# Nanobody variants against an HTH gntR-type domain

The target is an HTH gntR-type domain-containing protein from Mycoplasmatota.

Target sequence: MRIKSHIEHLIHAGAFLEGEALPSVRKIALDMGVNPNTVMKSYQSLERDGLIEIIPKKGAFVKSFQSINHPKLKELDSIINQLKLDYSSDDIIKYIQSLLGGNKK

Starting nanobody, numbered sequentially along the chain: QVQLVEYGGGSVQAGGYLRLSCVASGSDFEFFSLGWYRQAPGKERELVASITAGGSTNYADSVKGRFTISRDNAKNTVYLQMNSLKPEDTAVYYCAAEGLFAPNEDYWGQGTQVTVSS

Backbone model:
């Protein structure tokens, strides 16, 4: 939800060191005035996406972008290499930027 | 990633009042704790009031009962209502924001002058 997307943005922007702990679910719930389950569900969703690892009784830890082994990133590597046969890097970058930033309202 | 701009500073007589505003831009305001700090000439910057993302407040002893911090997430704004102003409240007042998740996610405004004359 909004917690998930906010943390995802911070991870991709390099706001965390590899392996850095996220604040505890309890601390965030207290600071935001929300149910701990709301925070936990967001952390669990980030873990399903491969962005963090939740270690029971120890906490939630951020994976660096370079160490993230998401299957879709591997597919993206292959697609990008294929596109480079026909398009310049600048063209590919511009297209990707339009997909990520265009028409989000 | 967050830019903070303070408004509402000025000169008033002792016993008067001012309302400061701090408008945030850039990032998701709801994921920040915010505070007002002040610095008089030759003194260290001190916390005046703070408010968590969930709305819990804290005040320096010197301003309790006179100052009120509040926030409006829809307007990305934090306020400081300053009543019963004293000459010792004269300072540059700074808005600050601290991110809830990432370390070193601290942002500061440029400050606004408050002058209370006796």
């Amino acid at each position: 939800m909004r917690i998930k997307s906010h943390i995802e943005h911070l991870i991709h922007a390099g706001a965390f060191l590899e392996g850095e702990a996220l604040p505890s679910v309890r601390k965030i719930a207290l600071d935001m005035g929300v149910n701990p389950n709301t925070v936990m569900k967001s952390y669990q969703s980030l873990e399903r996406d491969g962005l963090i690892e939740i270690i029971p009784k120890k906490g939630a830890f951020v994976k660096s972008f370079q160490s993230i082994n998401h299957p879709k990133l591997k597919e993206l590597d292959s697609i990008i290499n294929q596109l480079k046969l026909d398009y310049s890097s600048d063209d590919i970058i511009k297209y990707i930027q339009s997909l990520l930033g265009g028409n989000k309202k | 990633q967050v830019q903070l701009v303070e408004y509402g500073g000025g000169s008033v007589q002792a016993g008067g009042y001012l309302r400061l505003s701090c408008v945030a831009s850039g990032s998701d305001f709801e994921f920040f704790s915010l505070g007002w700090y002040r610095q008089a000439p030759g003194k260290e910057r001190e916390l005046v009031a703070s408010i968590t993302a969930g709305g819990s407040t804290n005040y320096a002893d010197s301003v309790k009962g006179r100052f009120t911090i509040s926030r409006d997430n829809a307007k990305n704004t934090v306020y400081l209502q300053m009543n019963s102003l004293k000459p010792e409240d004269t300072a540059v007042y700074y808005c600050a924001a601290e991110g809830l998740f990432a370390p070193n996610e601290d942002y500061w405004g440029q400050g606004t002058q408050v002058t209370v004359s006796s």

All structures and effects on binding described here come from computational prediction, not from laboratory tests.

## Variant 1

What does E to D at position 105, in CDR3, do to the starting design?

Prediction: The effect is strongly negative. E105 rests against target L10, whereas the variant has no reliable placement on the target. Aspartate keeps the charge but is shorter, which alone hardly explains so large a change.

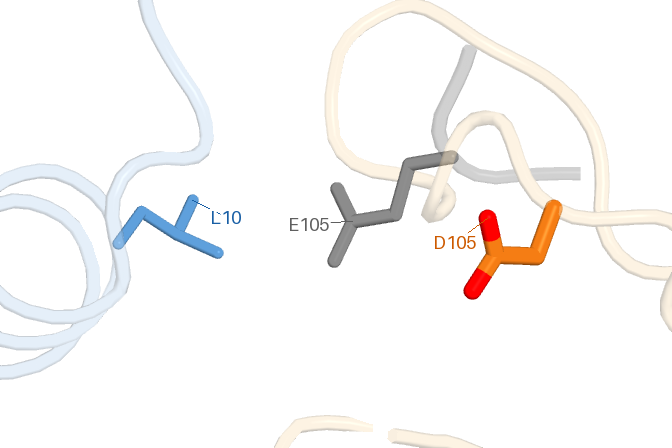
E to D at position 105 near target L10, overlaid on the earlier pose, with the old side chain gray, the new one orange and the target blue. Only one of the repeated predictions is pictured each time, with dashes for its possible hydrogen bonds; the text goes by what most predictions agree on, which may be fewer bonds.

## Variant 2

How do A to P at position 53 (CDR2), F to W at 101 and A to Q at 102 (both CDR3) fare together?

Prediction: This is a poorer predicted binder. Position 53 still touches target M32. W101 hydrogen-bonds to target D31 and gains M32 but gives up I3, while Q102 trades target F16 for L10 and A15. Binder D28 loses its hydrogen bond to target H6. No single replacement can be blamed.

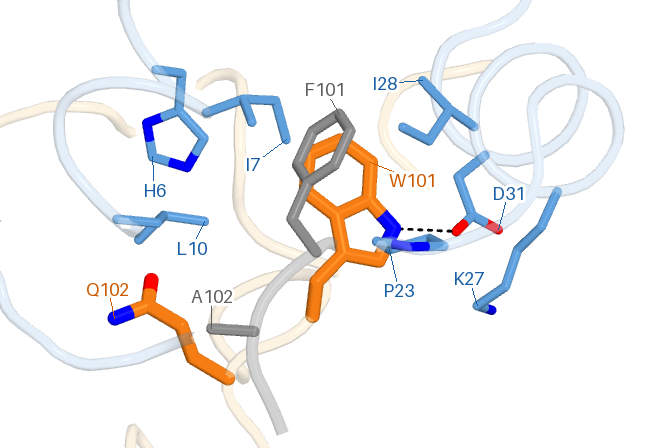
F to W at position 101 and A to Q at 102, with target H6, I7, L10, P23, I28 and D31.

## Variant 3

What about A to P at position 53, L to I at 100 (CDR3) and A to Q at 102?

Prediction: The effect is positive, and this becomes the baseline. I100 keeps leucine's contacts with target D31 and M32 and adds I28. P53 shifts from target M32 to D31, Q102 moves from F16 to L10, and binder F101 reaches target Y43. Fuller hydrophobic packing may help, though the replacements share the credit.

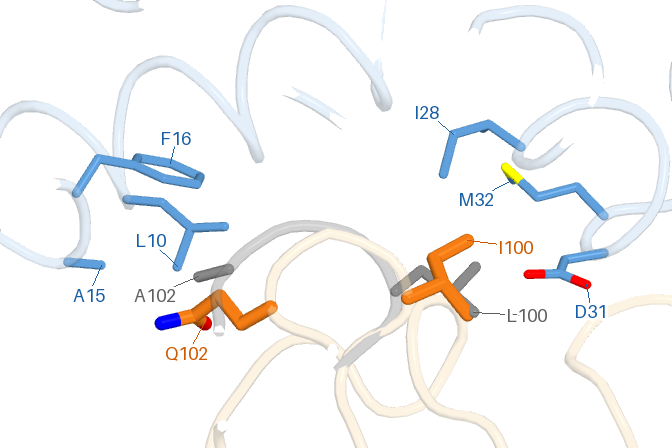
L to I at position 100 and A to Q at 102, with target L10, F16, I28, D31 and M32.

## Variant 4

What follows from E to G at position 30 (CDR1), P to S at 53 and I to L at 100?

Prediction: The result is a much poorer predicted binder, with no dependable pose. Glycine cannot form E30's salt bridge to target R2, and the other replacements alter residues lying against target I28, D31 and M32. Their effects cannot be separated here.

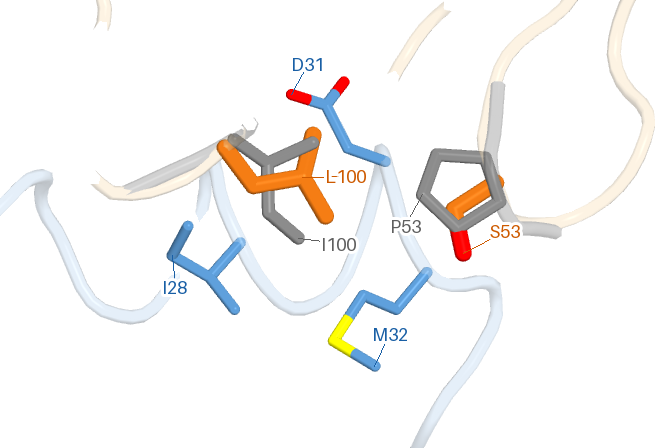
I to L at position 100 and P to S at 53, with target I28, D31 and M32.

## Variant 5

How does E to R at position 105 compare with the baseline?

Prediction: It is a better predicted binder and is carried forward. In the baseline, E105 has no consistent target contact. R105 only grazes target A15, while binder P53 regains target M32. The charge reversal may act indirectly, but these contacts leave the gain largely unexplained.

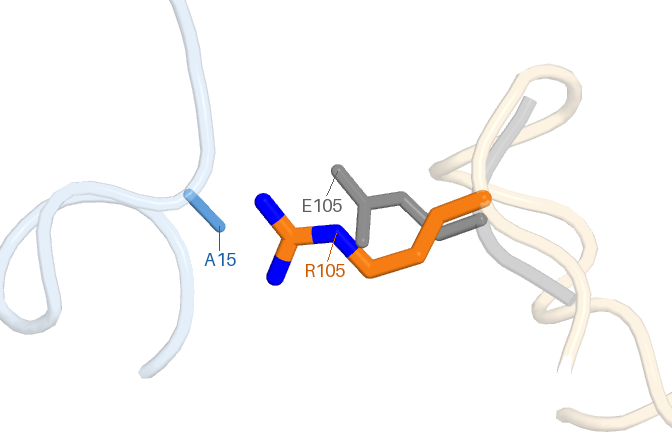
E to R at position 105, with target A15.

## Variant 6

What happens with D to Y at position 28 (CDR1) and F to W at 101?

Prediction: The effect is positive, so both replacements join the baseline. Y28 gives up aspartate's hydrogen bond to target H6 but lies along the helix at R2, S5, H6 and H9. W101 keeps phenylalanine's contacts with target I3, H6, I7, I28 and Y43, adds P23 and hydrogen-bonds to Y43. The larger rings plausibly bury more surface, though neither is tested alone. Tryptophan also appears in variant 2, so its value may depend on its neighbours.

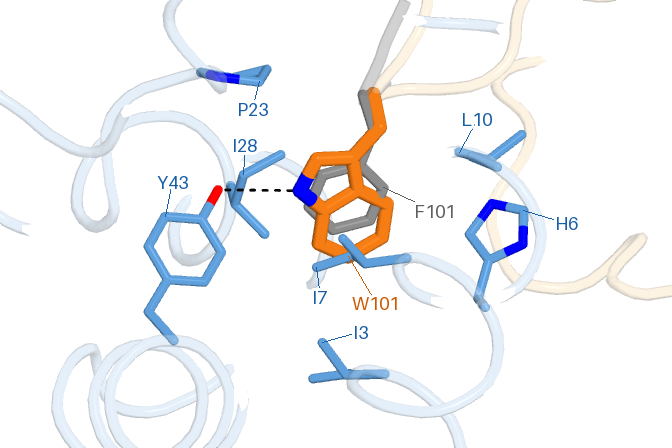
F to W at position 101, with target I3, H6, I7, P23, I28 and Y43.

## Variant 7

What is the effect of I to T at position 100 with W to Y at 101?

Prediction: It is strongly negative, and the binder's placement becomes uncertain. Threonine brings a hydroxyl to a position that faces target I28 and M32, and tyrosine offers a smaller ring to the patch around I3 and I7. Either could weaken the packing.

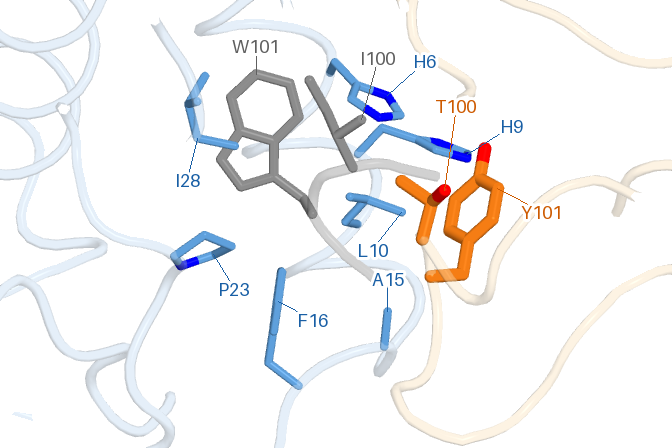
W to Y at position 101 and I to T at 100, overlaid on the earlier pose, with target H6, L10, P23 and I28.

## Variant 8

How do F to S at position 31 (CDR1) and G to L at 54 (CDR2) perform?

Prediction: The pair gives a far poorer predicted binder without a credible pose. Serine removes the ring that contacts target R2, I3, H6 and M32. Leucine adds bulk where the binder's backbone hydrogen-bonds to that of target D31. Both may contribute.

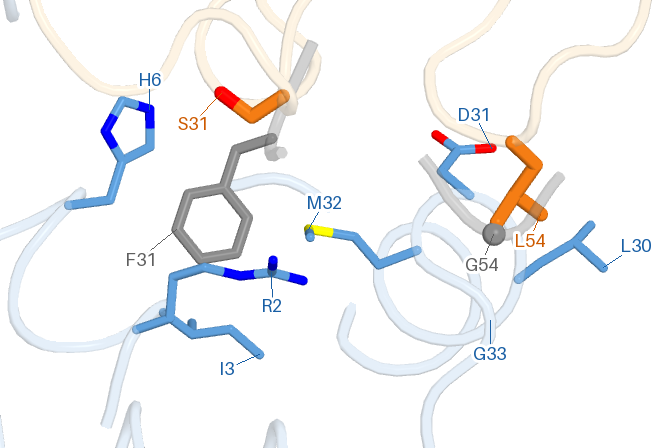
F to S at position 31 and G to L at 54, with target R2, I3, H6, D31 and M32.

## Variant 9

What does G to F at position 54 do alone?

Prediction: The effect is strongly negative. The backbone hydrogen bond to target D31 survives and the ring adds contacts with M32 and G33, but binder W101 no longer packs against target Y43. A large side chain may strain the loop or shift the binder.

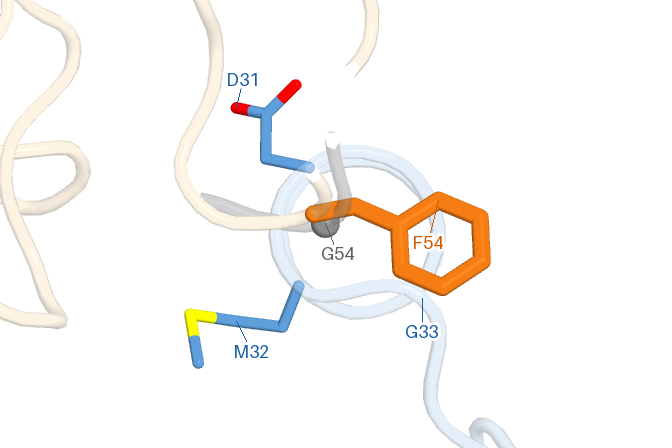
G to F at position 54, with target D31, M32 and G33.

## Variant 10

And I to L at position 100 alone?

Prediction: This is a much poorer predicted binder. L100 retains target D31 but loses I28 and M32. Binder W101 picks up target D31 and M32, while binder Y28 loses target R2 and S5. Since the two side chains are isomers, the position of the branch appears to matter.

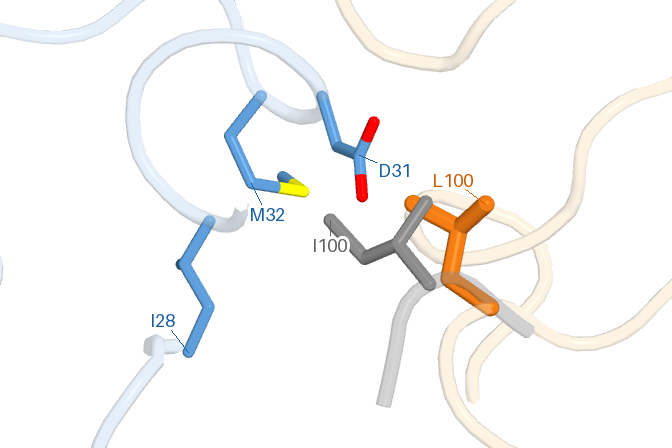
I to L at position 100, with target I28, D31 and M32.

## Variant 11

What comes of F to N at position 31?

Prediction: A large negative effect follows. N31 hydrogen-bonds to target H6 and the backbone of R2, but loses the ring's contacts with I3 and M32. The new polar bonds apparently cannot make up for that hydrophobic packing.

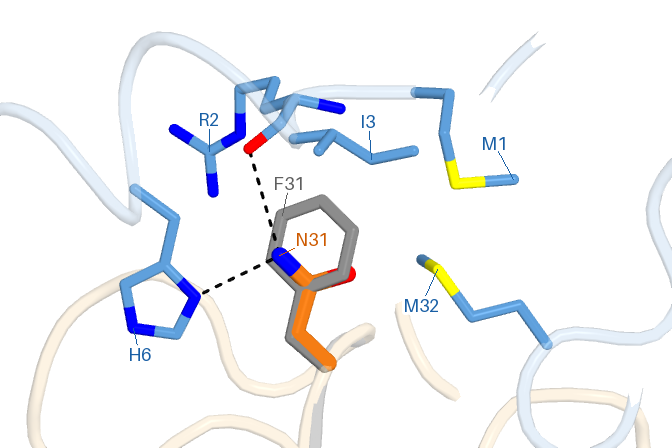
F to N at position 31, with target R2, I3, H6 and M32.

## Variant 12

How does the baseline respond to Y to S at position 28, F to I at 31 and I to L at 100?

Prediction: It becomes a far poorer predicted binder with no trustworthy pose. Both rings against the target's first helix are gone. However, L100 is already costly alone, so this says little about either CDR1 replacement.

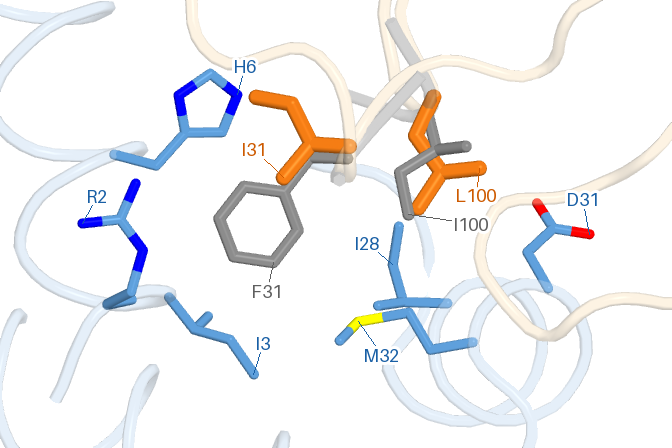
I to L at position 100 and F to I at 31, overlaid on the earlier pose, with target I3, H6, I28 and M32.

## Variant 13

What about T to R at position 52 and G to R at 54, both in CDR2?

Prediction: The effect is strongly negative. Both original residues hydrogen-bond to the backbone of target D31, and both bonds disappear. R52 only brushes D31, while R54 bonds to the backbone of target L30 and contacts D31, M32 and G33. Binder P53 loses its target contacts. Despite D31's negative charge, these long cationic side chains seem to disrupt a close fit.

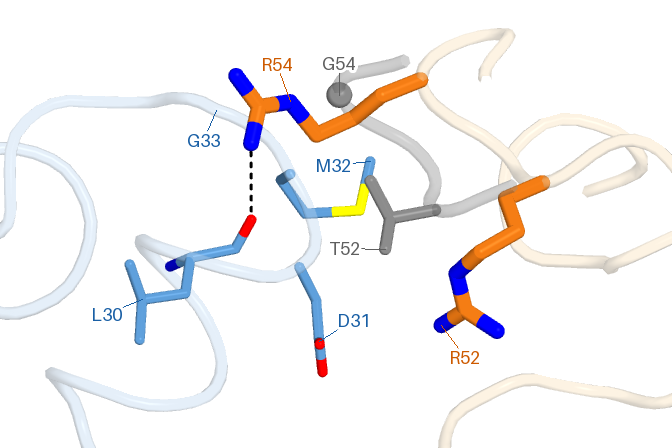
G to R at position 54 and T to R at 52, with target L30, D31, M32 and G33.

## Variant 14

What results from P to S at position 53, I to L at 100 and Q to G at 102?

Prediction: The variant is a much poorer predicted binder, and its pose is unresolved. Serine drops proline's ring beside target D31 and M32, and glycine removes the side chain touching L10. Both could loosen their loops, but L100 may be enough to explain the result.

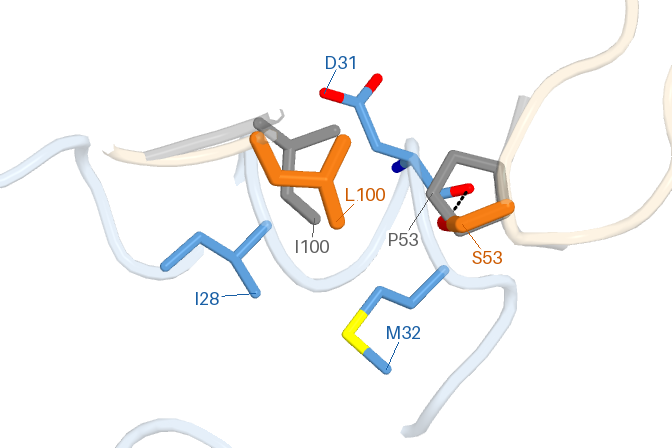
I to L at position 100 and P to S at 53, with target I28, D31 and M32.

## Variant 15

How does Q to F at position 102 fare?

Prediction: Its effect is strongly negative. Q102 leans on target L10, but the variant has no convincing pose. A rigid ring may be too bulky here despite the hydrophobic neighbour, though there are no contacts to confirm this.

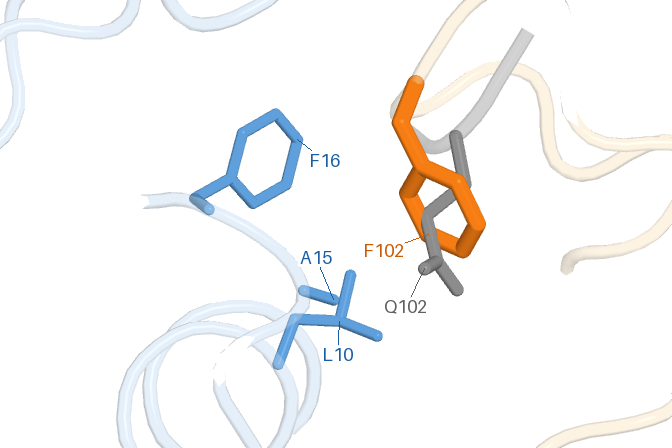
Q to F at position 102, with target L10, A15 and F16.

## Variant 16

What does P to R at position 53 do?

Prediction: It yields a far poorer predicted binder. R53 hydrogen-bonds to the backbones of target D31 and M32 but loses proline's packing against D31. Binder Y28 loses target R2 and S5, and binder W101 loses its packing against target Y43. Compact proline may hold CDR2 in a shape that better suits the whole interface.

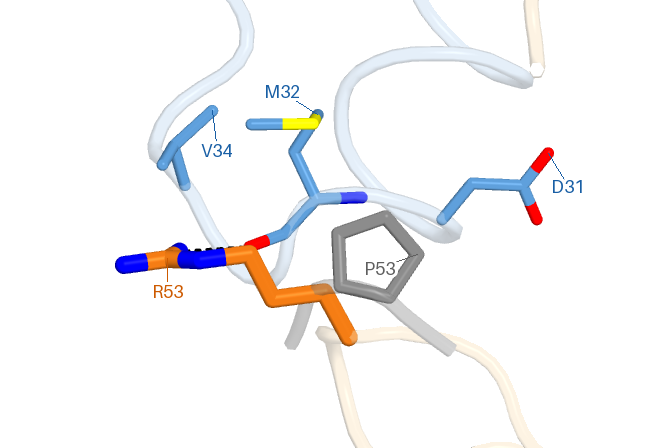
P to R at position 53, with target D31, M32 and V34.

## What the predictions favor

The best design is variant 6, a far better predicted binder than the start, with a confidently modelled interface. It carries Y28, P53, I100, W101, Q102 and R105.

Final sequence: QVQLVEYGGGSVQAGGYLRLSCVASGSYFEFFSLGWYRQAPGKERELVASITPGGSTNYADSVKGRFTISRDNAKNTVYLQMNSLKPEDTAVYYCAAEGIWQPNRDYWGQGTQVTVSS

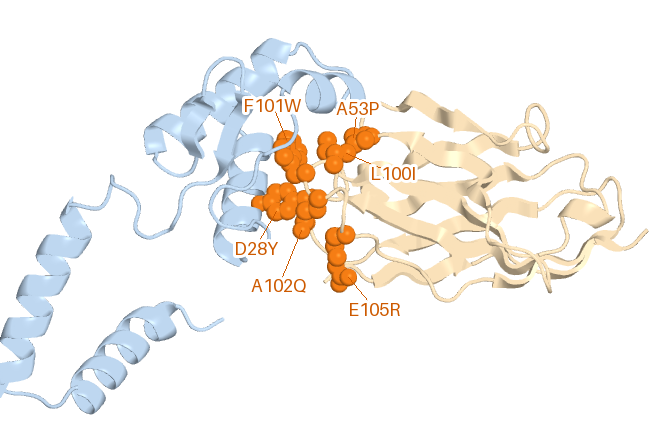
The final complex, with the target pale blue, the binder pale orange and side chains that differ from the start as orange spheres.

The predictions favor aromatic cover for the target's first helix, from binder Y28 and F31, with acidic E30 pairing with target R2. In CDR3, they favor branched, hydrophobic I100 against target I28 and M32, and a large ring at 101 spanning target I3, I7, P23 and Y43. Flexible Q102 suits target L10, and R105 is preferred for unclear reasons. In CDR2, compact T52, P53 and G54 meet target D31 through backbone hydrogen bonds and close packing.

They disfavor bulky side chains in this CDR2 stretch, small polar residues at 31, leucine at 100 and phenylalanine at 102. New hydrogen bonds or contacts are a poor trade when they disturb the modelled packing elsewhere.